# Designing a minibinder against a Flavobacteriaceae gamma-glutamylcyclotransferase

Target sequence: MQYLFTYGTLQNHEIQNHVFGRRLHGSRDILEAFRFSSEKIMGRYLVVEETKNTSDQIEGVVYELQQNELAMADQYEGEAYKKIEVSLKSGKIAWVYTKA

Starting binder sequence: NPLRARVEGMSREELEDEAERLIRLYRRPFMNAYFRYQRRLREARERSGGGADPAEEAAIARELEREVRARLAELGYVDEPFAAAMIALVKQQ

Here is the predicted structure of the unmutated complex.
């Protein structure tokens, strides 16, 4: 069982159906010690970067992934992002895509 | 091709909206094109001591355009106004 924390396009149900073949059910959560980068990809796509300050917080949604769905997310996000495992404010251990 | 027919006759604004949607659906190839383009621009400017060489930057832009059109053709898009909208978005920093 894997959790994925999202803050961007993967929250969109059309994208979820495209990537995973289903809508995901998630819950709100908070990623601490991260902020949105001042630079957006193509001037529009959000990217998070780690800070040293736990008061820097990103609101998002955490989804429970089925078998093989993490690989589908990797194919969708590509090499432009790196994936790291973090402890969310809720205590859940989740993957998150950050600036590579 | 049903995707091809969906963009014919669209206004400029509709083409831009559809281009943004397509990039959200097929993130990987268009982000790869974006980062390759930005890296090549940065390298060219560094070789020129920070100044831009218009001919070299134009050549780098033409390579991006070729790559985006190739990815669009794989998805069934051959409409030139749509390709222009896509290229404009992928070139944005």
């Amino acid at each position: 069982m894997q959790y994925l924390f999202t803050y961007g396009t993967l929250q969109n149900h059309e994208i979820q159906n495209h990537v995973f073949g289903r809508r995901l059910h998630g819950s709100r959560d908070i990623l601490e010690a991260f902020r949105f980068s001042s630079e957006k990809i193509m001037g529009r796509y959000l990217v998070v970067e780690e800070t040293k300050n736990t008061s820097d917080q990103i609101e998002g949604v955490v989804y429970e992934l089925q078998q093989n769905e993490l690989a589908m997310a990797d194919q969708y996000e590509g090499e432009a992002y790196k994936k790291i495992e973090v402890s969310l404010k809720s205590g859940k251990i989740a993957w998150v895509y950050t600036k590579a | 091709n049903p995707l091809r027919a969906r963009v014919e006759g669209m206004s400029r604004e509709e083409l831009e909206d559809e281009a943004e949607r397509l990039i959200r659906l097929y993130r990987r190839p268009f982000m790869n094109a974006y980062f390759r383009y930005q890296r090549r621009l940065r390298e060219a400017r560094e070789r020129s001591g920070g100044g831009a060489d218009p001919a070299e930057e134009a050549a780098i832009a033409r390579e991006l355009e070729r790559e985006v059109r190739a990815r669009l053709a794989e998805l069934g898009y051959v409409d030139e106004p749509f390709a222009a909208a896509m290229i404009a978005l992928v070139k944005q920093q």

All structures and outcomes here are computed rather than measured, so real binding may differ.

## R27K/Y34W

Could R27K/Y34W give the binder a tighter hold on the target? Yes, a tighter hold is predicted.

In the binder's helix 3, K27 keeps the arginine's salt bridge to the target's E77 and hydrogen bond to T9, while trading contact with the target's Y81 for Y45. W34 lies against the target's I41 and M42 as the tyrosine did, and its larger ring may cover them better. Nearby, binder R28 gains a backbone hydrogen bond with the target's Y76, while binder R21 loses its salt bridge to the target's E14. Neither mutation can take sole credit, and both enter the template, the best design so far.

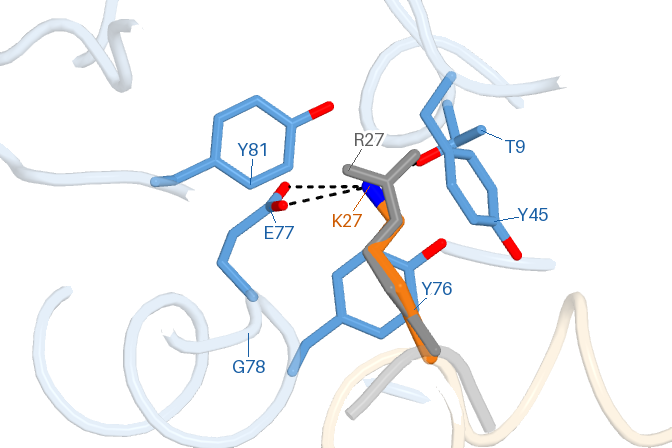
R27K (old side chain gray, new one orange) with the target's T9, Y45, Y76, E77 and Y81 in blue. The close-ups each come from a single predicted structure, whose polar contacts are dashed; some don't hold up in repeat predictions, and the text doesn't count them.

## L25G/R36M

Hypothetically, would L25G/R36M make binding worse or better? Far worse, by prediction, and the model cannot place the binder with confidence.

The template's L25, in helix 2, rests against the target's H18 and hydrogen-bonds to it through the backbone. Its R36, in helix 3, forms a salt bridge with the target's E79. Glycine removes the packing side chain and may loosen the helix, while methionine removes the charge. Either could contribute, and the template stays.

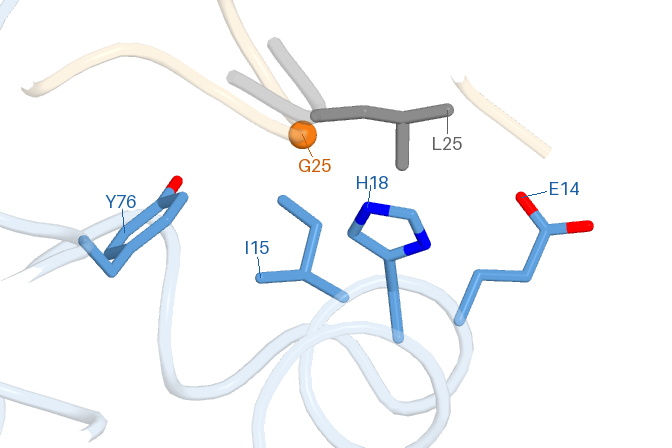
L25G with the target's E14, I15, H18 and Y76.

## I23V/W34L

Plainly put, does I23V/W34L help or harm binding? It is predicted to harm it badly, leaving no reliable bound arrangement.

Binder I23, in helix 2, makes a backbone hydrogen bond to the target's Y45, which valine could in principle keep. Leucine at 34 offers much less surface than tryptophan to the target's I41 and M42, making it the likelier culprit. The pair is dropped.

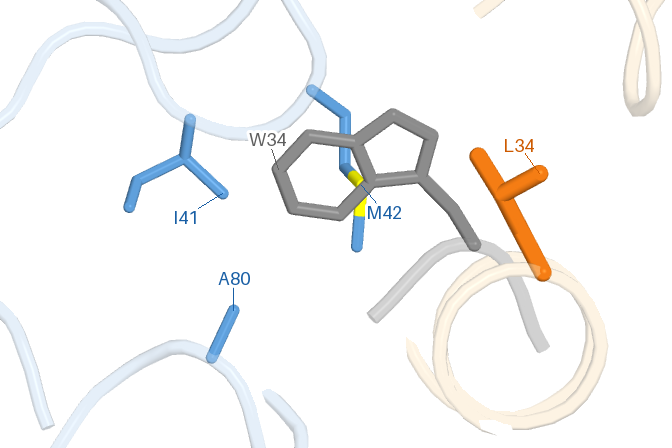
W34L with the target's I41, M42 and A80.

## K27E/F35L

Could K27E/F35L weaken the interaction? Yes, the model expects a severe weakening and finds no convincing pose.

Glutamate puts a negative charge where binder K27 pairs with the target's E77, probably turning attraction into repulsion. Leucine also removes the ring that binder F35, in helix 3, lays against the target's E79 and A80. The template keeps K27 and F35.

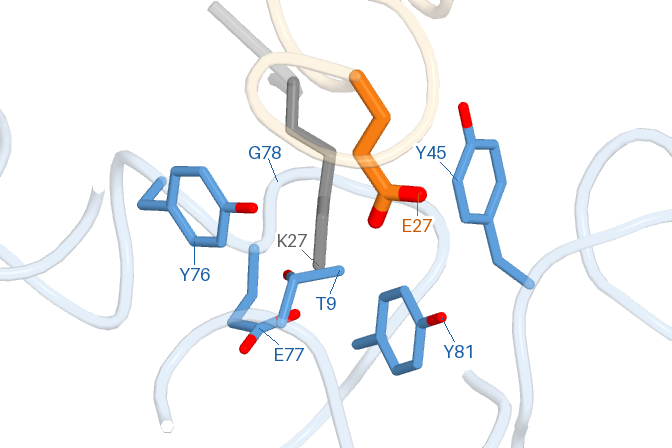
K27E with the target's T9, Y45, Y76, E77 and Y81.

## E20F/F30Y

Briefly, what does E20F/F30Y do to binding? It impairs it, in the prediction.

Binder E20, in helix 2, forms a salt bridge with the target's R44, whereas phenylalanine only leans against that arginine. Binder position 30, in helix 3, just grazes the target's M42 with either ring. The lost charge pair is the visible change, but the cost could also come from the bulky F20 or the new hydroxyl on Y30. Neither is kept.

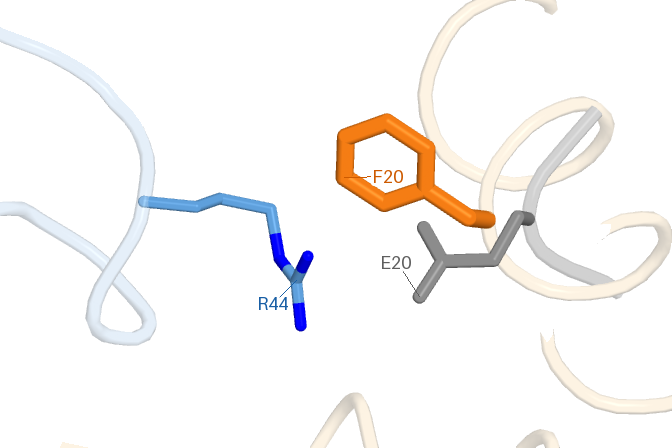
E20F with the target's R44.

## R28F/W34F

How would R28F/W34F change the binder's engagement with the target? Predicted engagement weakens sharply, and the binder's placement becomes uncertain.

Binder R28, in helix 3, lies along the target's Q75 to G78 and hydrogen-bonds to the backbone of D74 and E77. A phenyl ring cannot make those side-chain bonds and may fit poorly there. Meanwhile, F34 offers less cover for the target's I41 and M42. The template is unchanged.

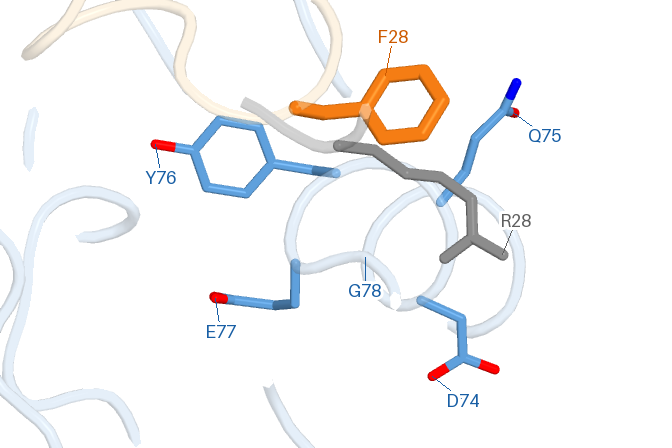
R28F with the target's D74, Q75, Y76, E77 and G78.

## W34A/Q93Y

Could W34A/Q93Y tighten the binder's hold? No, a far looser hold is expected, with no trustworthy pose.

Alanine strips away the binder's ring over the target's I41 and M42. Q93, the binder's last residue, also touches the target's M42, so both mutations alter the same patch. Losing the tryptophan seems the larger disturbance, and both are discarded.

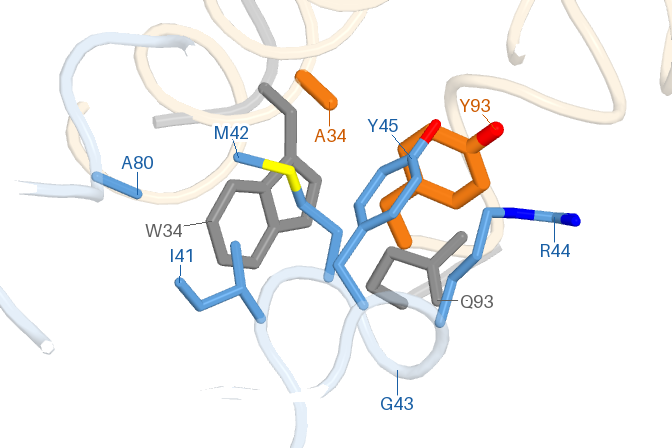
Q93Y and W34A with the target's I41, M42, G43 and R44.

## W34L/R36Q

Would W34L/R36Q make the binder worse or better at binding? Much worse, says the model, which settles on no clear docking.

Neutral glutamine cannot reproduce binder R36's salt bridge to the target's E79, and leucine again shrinks the side chain facing the target's I41 and M42. W34L has now fared badly with different partners, which points toward the tryptophan mattering without isolating it. The template stands.

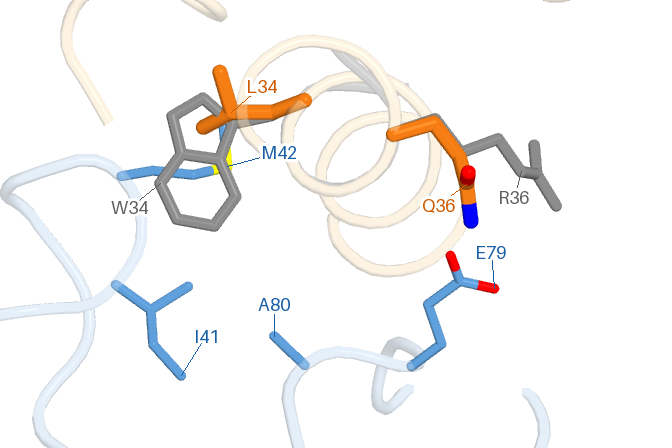
W34L and R36Q, laid onto the earlier design's pose, with the target's I41, M42, E79 and A80.

## R28H/L89F

Does R28H/L89F help or harm binding? The predicted harm is large.

Binder H28 keeps the backbone hydrogen bond with the target's Y76 and bonds to the backbone of Q75, but gives up the arginine's contacts with D74, E77 and G78. In the binder's helix 5, F89 presses on the target's R44, which leucine only brushed. Binder K27 loses its hydrogen bond to the target's T9 and gains contact with Y81. The new rings may crowd the interface, though these shifts do not clearly explain so large a drop. The pair is set aside.

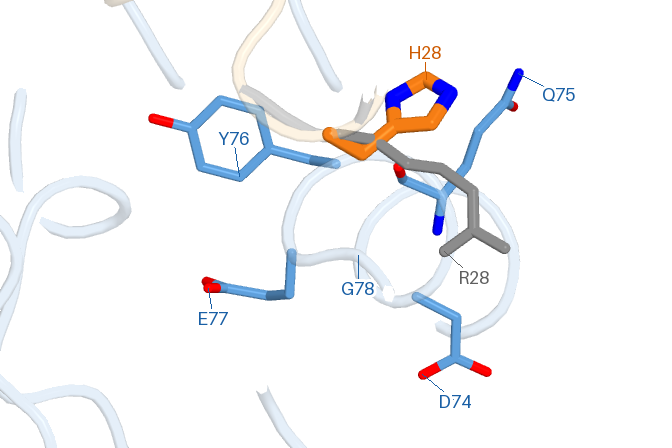
R28H with the target's D74, Q75, Y76, E77 and G78.

## K27R/F30M

Could K27R/F30M weaken the interaction? Yes, and the computed weakening is severe.

Arginine at binder position 27 retains the salt bridge to the target's E77 but loses contact with T9, and binder R28 loses its backbone bond with the target's Y76. Binder M30, like the phenylalanine, hardly reaches the target's M42. That Y76 bond appeared with lysine in the first round, so lysine may seat this helix better, although F30M could share the blame. K27 and F30 remain.

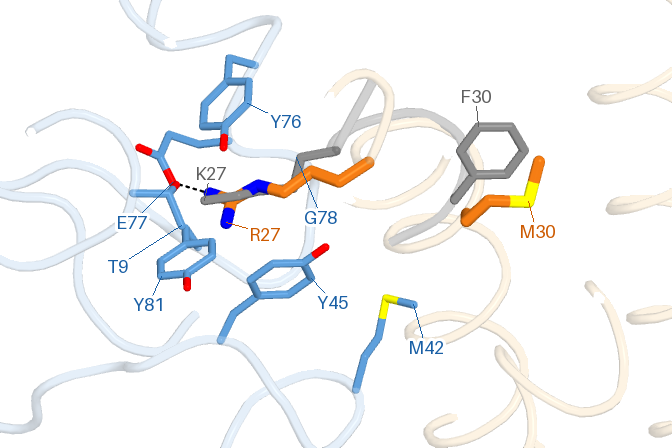
K27R and F30M with the target's T9, M42, Y45, Y76 and E77.

## R28A/L89V

In short, how does R28A/L89V affect binding? It improves predicted binding.

Binder A28 sheds the arginine's side-chain hydrogen bonds, yet still touches the target's Y76 and keeps the backbone bond to it. V89, like leucine, only skims the target's R44. Binder I23 now packs against the target's M42 and R44, and binder K27 exchanges its bond to the target's T9 for contact with Y81.

Smaller side chains may let the binder settle more comfortably. The earlier setbacks involving position 28 thus seem more likely to reflect awkward rings or partner mutations than lost arginine bonds. Both mutations join the template.

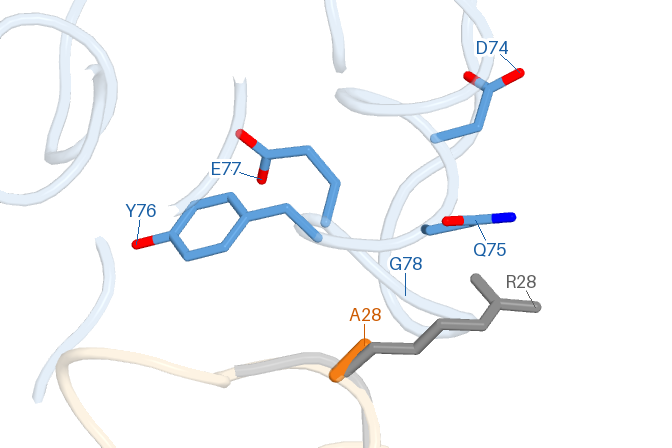
R28A with the target's D74, Q75, Y76, E77 and G78.

## I23P/K27D

How would I23P/K27D alter engagement? It weakens it drastically in the model, which yields no dependable complex.

Binder I23 touches the target's M42 and R44 and bonds to Y45 through its backbone, whose helical shape proline could distort. Aspartate at 27 brings a short, negative side chain to the target's E77 and the surrounding tyrosines. Both are plausible liabilities, and neither is adopted.

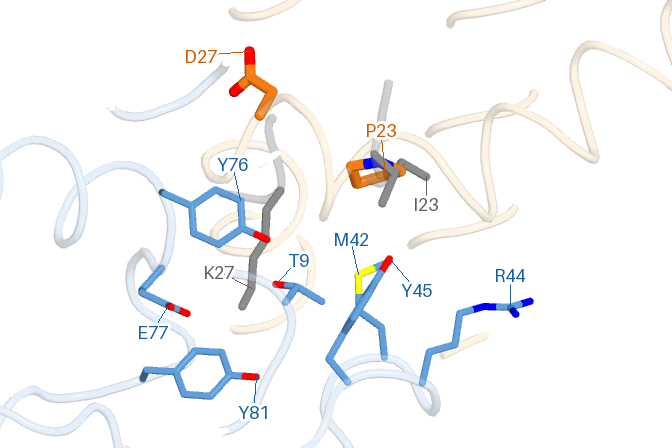
K27D and I23P with the target's M42, R44, Y45, Y76, E77 and Y81.

## I23A/M31V

Could I23A/M31V give a tighter hold? Yes, the predicted hold is tighter.

Binder A23 gives up packing against the target's M42 and R44 but preserves the backbone bond to Y45. In helix 3, V31 still touches the target's I41 and Y45, without methionine's reach to M42, G78, A80 and Y81.

Elsewhere, binder K27 gains a hydrogen bond to the target's Y81, and binder V89 now packs against the target's R44 and makes a backbone bond to it. Binder R24 loses a salt bridge to the target's E14, and binder Q93 lets go of the target's M42 and R44. Less bulk may allow a better overall fit. The pair is carried forward together.

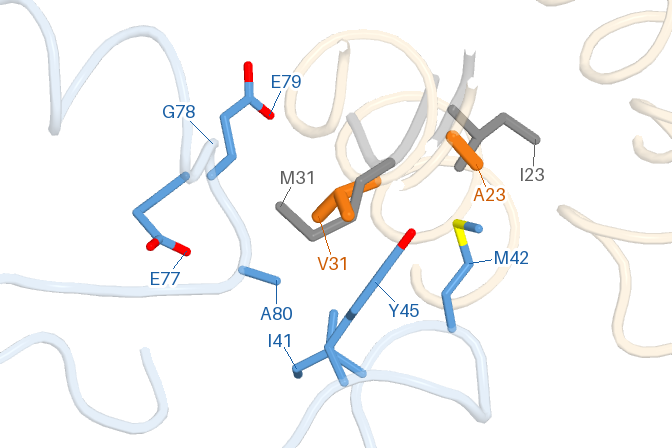
M31V and I23A with the target's I41, M42, Y45, G78 and A80.

## E20L/R36K

Hypothetically, is binding worse or better with E20L/R36K? Neither, as predicted binding is about the same.

Binder L20 touches the target's R44 without a salt bridge, and binder K36 makes no lasting contact where arginine paired with the target's E79. Binder V89 also releases the target's R44, and binder Q92 releases G43. Both salt bridges therefore look dispensable in this template, which stays as it is.

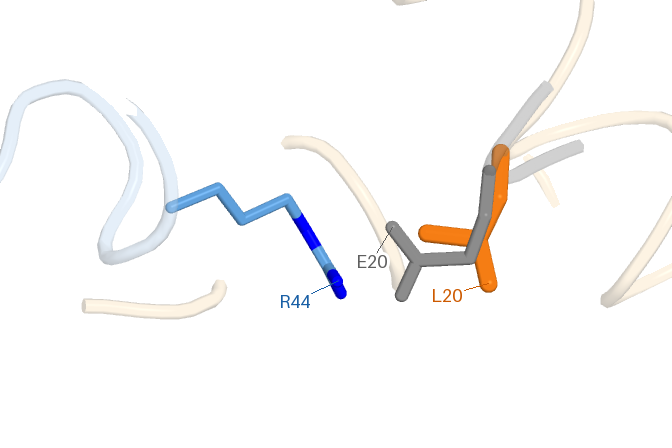
E20L with the target's R44.

## E20Q/R24P

Frankly, does E20Q/R24P help or harm? Neither, really, according to the prediction.

Binder Q20 replaces the salt bridge to the target's R44 with a hydrogen bond, and binder V89 loses its contacts with that arginine. In helix 2, P24 keeps the backbone bond to the target's Y76. Proline often disrupts helices, but may be tolerated here because the contact needs no particular side chain. With no gain, the template is retained.

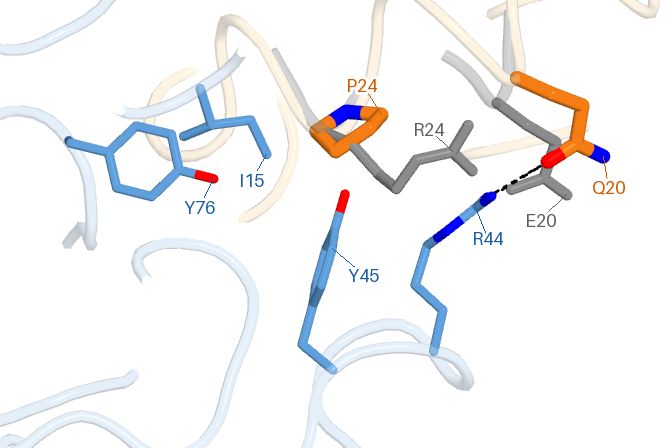
R24P and E20Q with the target's I15, R44, Y45 and Y76.

## Y26L/V90Y

Could Y26L/V90Y weaken the interaction? Yes, it is expected to weaken it greatly.

In the loop between the binder's helices 2 and 3, L26 still touches the target's H18, but neighboring L25 loses its backbone bond to that histidine. In helix 5, Y90 packs against the target's M42, which valine scarcely reached, while binder Q92 loses the target's M42 and G43. A shifted loop or crowding by the new ring could be responsible. Neither mutation is kept.

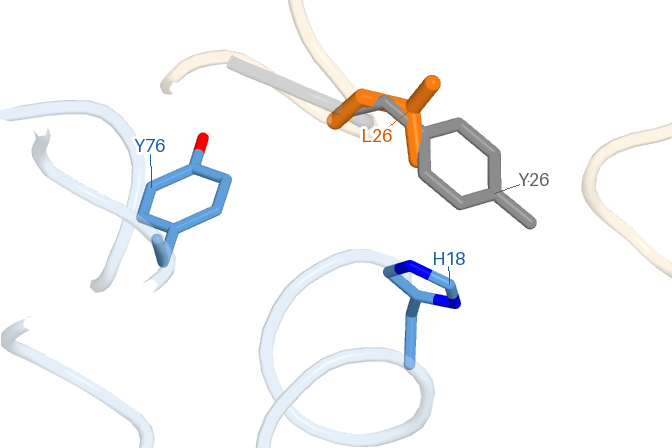
Y26L with the target's H18 and Y76.

## Y26L/K27E

Briefly, what does Y26L/K27E mean for binding? Predicted binding is badly impaired, with no credible pose.

Leucine again removes the binder's ring beside the target's H18. Glutamate replaces binder K27, which pairs with the target's E77 and hydrogen-bonds to Y81. Charge repulsion would fit every acidic substitution at 27, though each came with another mutation. The template is unchanged.

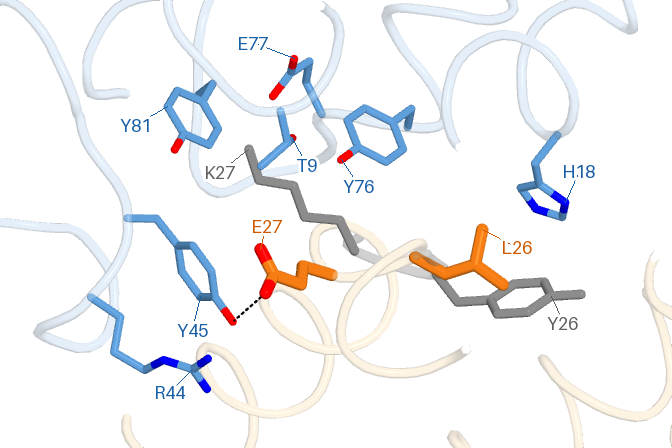
K27E and Y26L with the target's H18, Y45, Y76, E77 and Y81.

## What the predictions favor

The best design carries I23A/R27K/R28A/M31V/Y34W/L89V. It is predicted to bind far better than the starting binder, with a confidently modelled interface.

Final binder sequence: NPLRARVEGMSREELEDEAERLARLYKAPFVNAWFRYQRRLREARERSGGGADPAEEAAIARELEREVRARLAELGYVDEPFAAAMIAVVKQQ

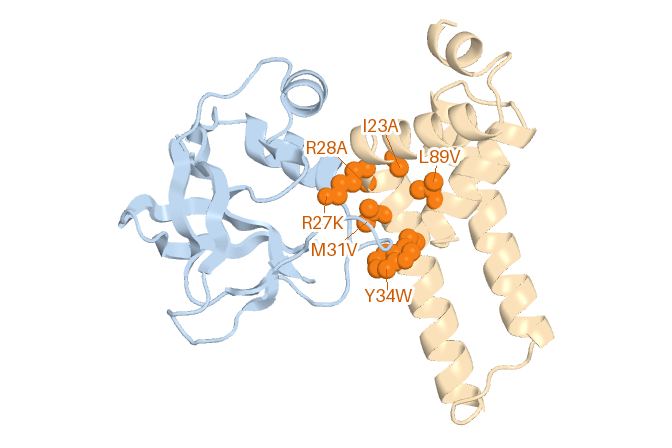
The whole final complex, with the target pale blue, the binder pale orange and side chains that differ from the start as orange spheres.

Because mutations came in pairs, preferences at single positions are inferences. The predictions favor lysine at binder position 27, paired with the target's E77 among Y45, Y76 and Y81, and tryptophan at 34, covering the target's I41 and M42. They also favor keeping binder L25 and Y26 against the target's H18, F35 against its E79 and A80, and F30 beside its M42.

Around these, compact side chains fare best: alanine at binder positions 23 and 28, and valine at 31 and 89. Binder residues 23, 24, 25, 28 and 89 hold the target's Y45, Y76, H18 and R44 through backbone hydrogen bonds. The salt bridges from binder positions 20 and 36 appear optional.

The predictions argue against acidic residues at binder position 27, smaller replacements for W34, glycine at 25, proline at 23, leucine at 26, and new rings at 20, 28, 89 or 90.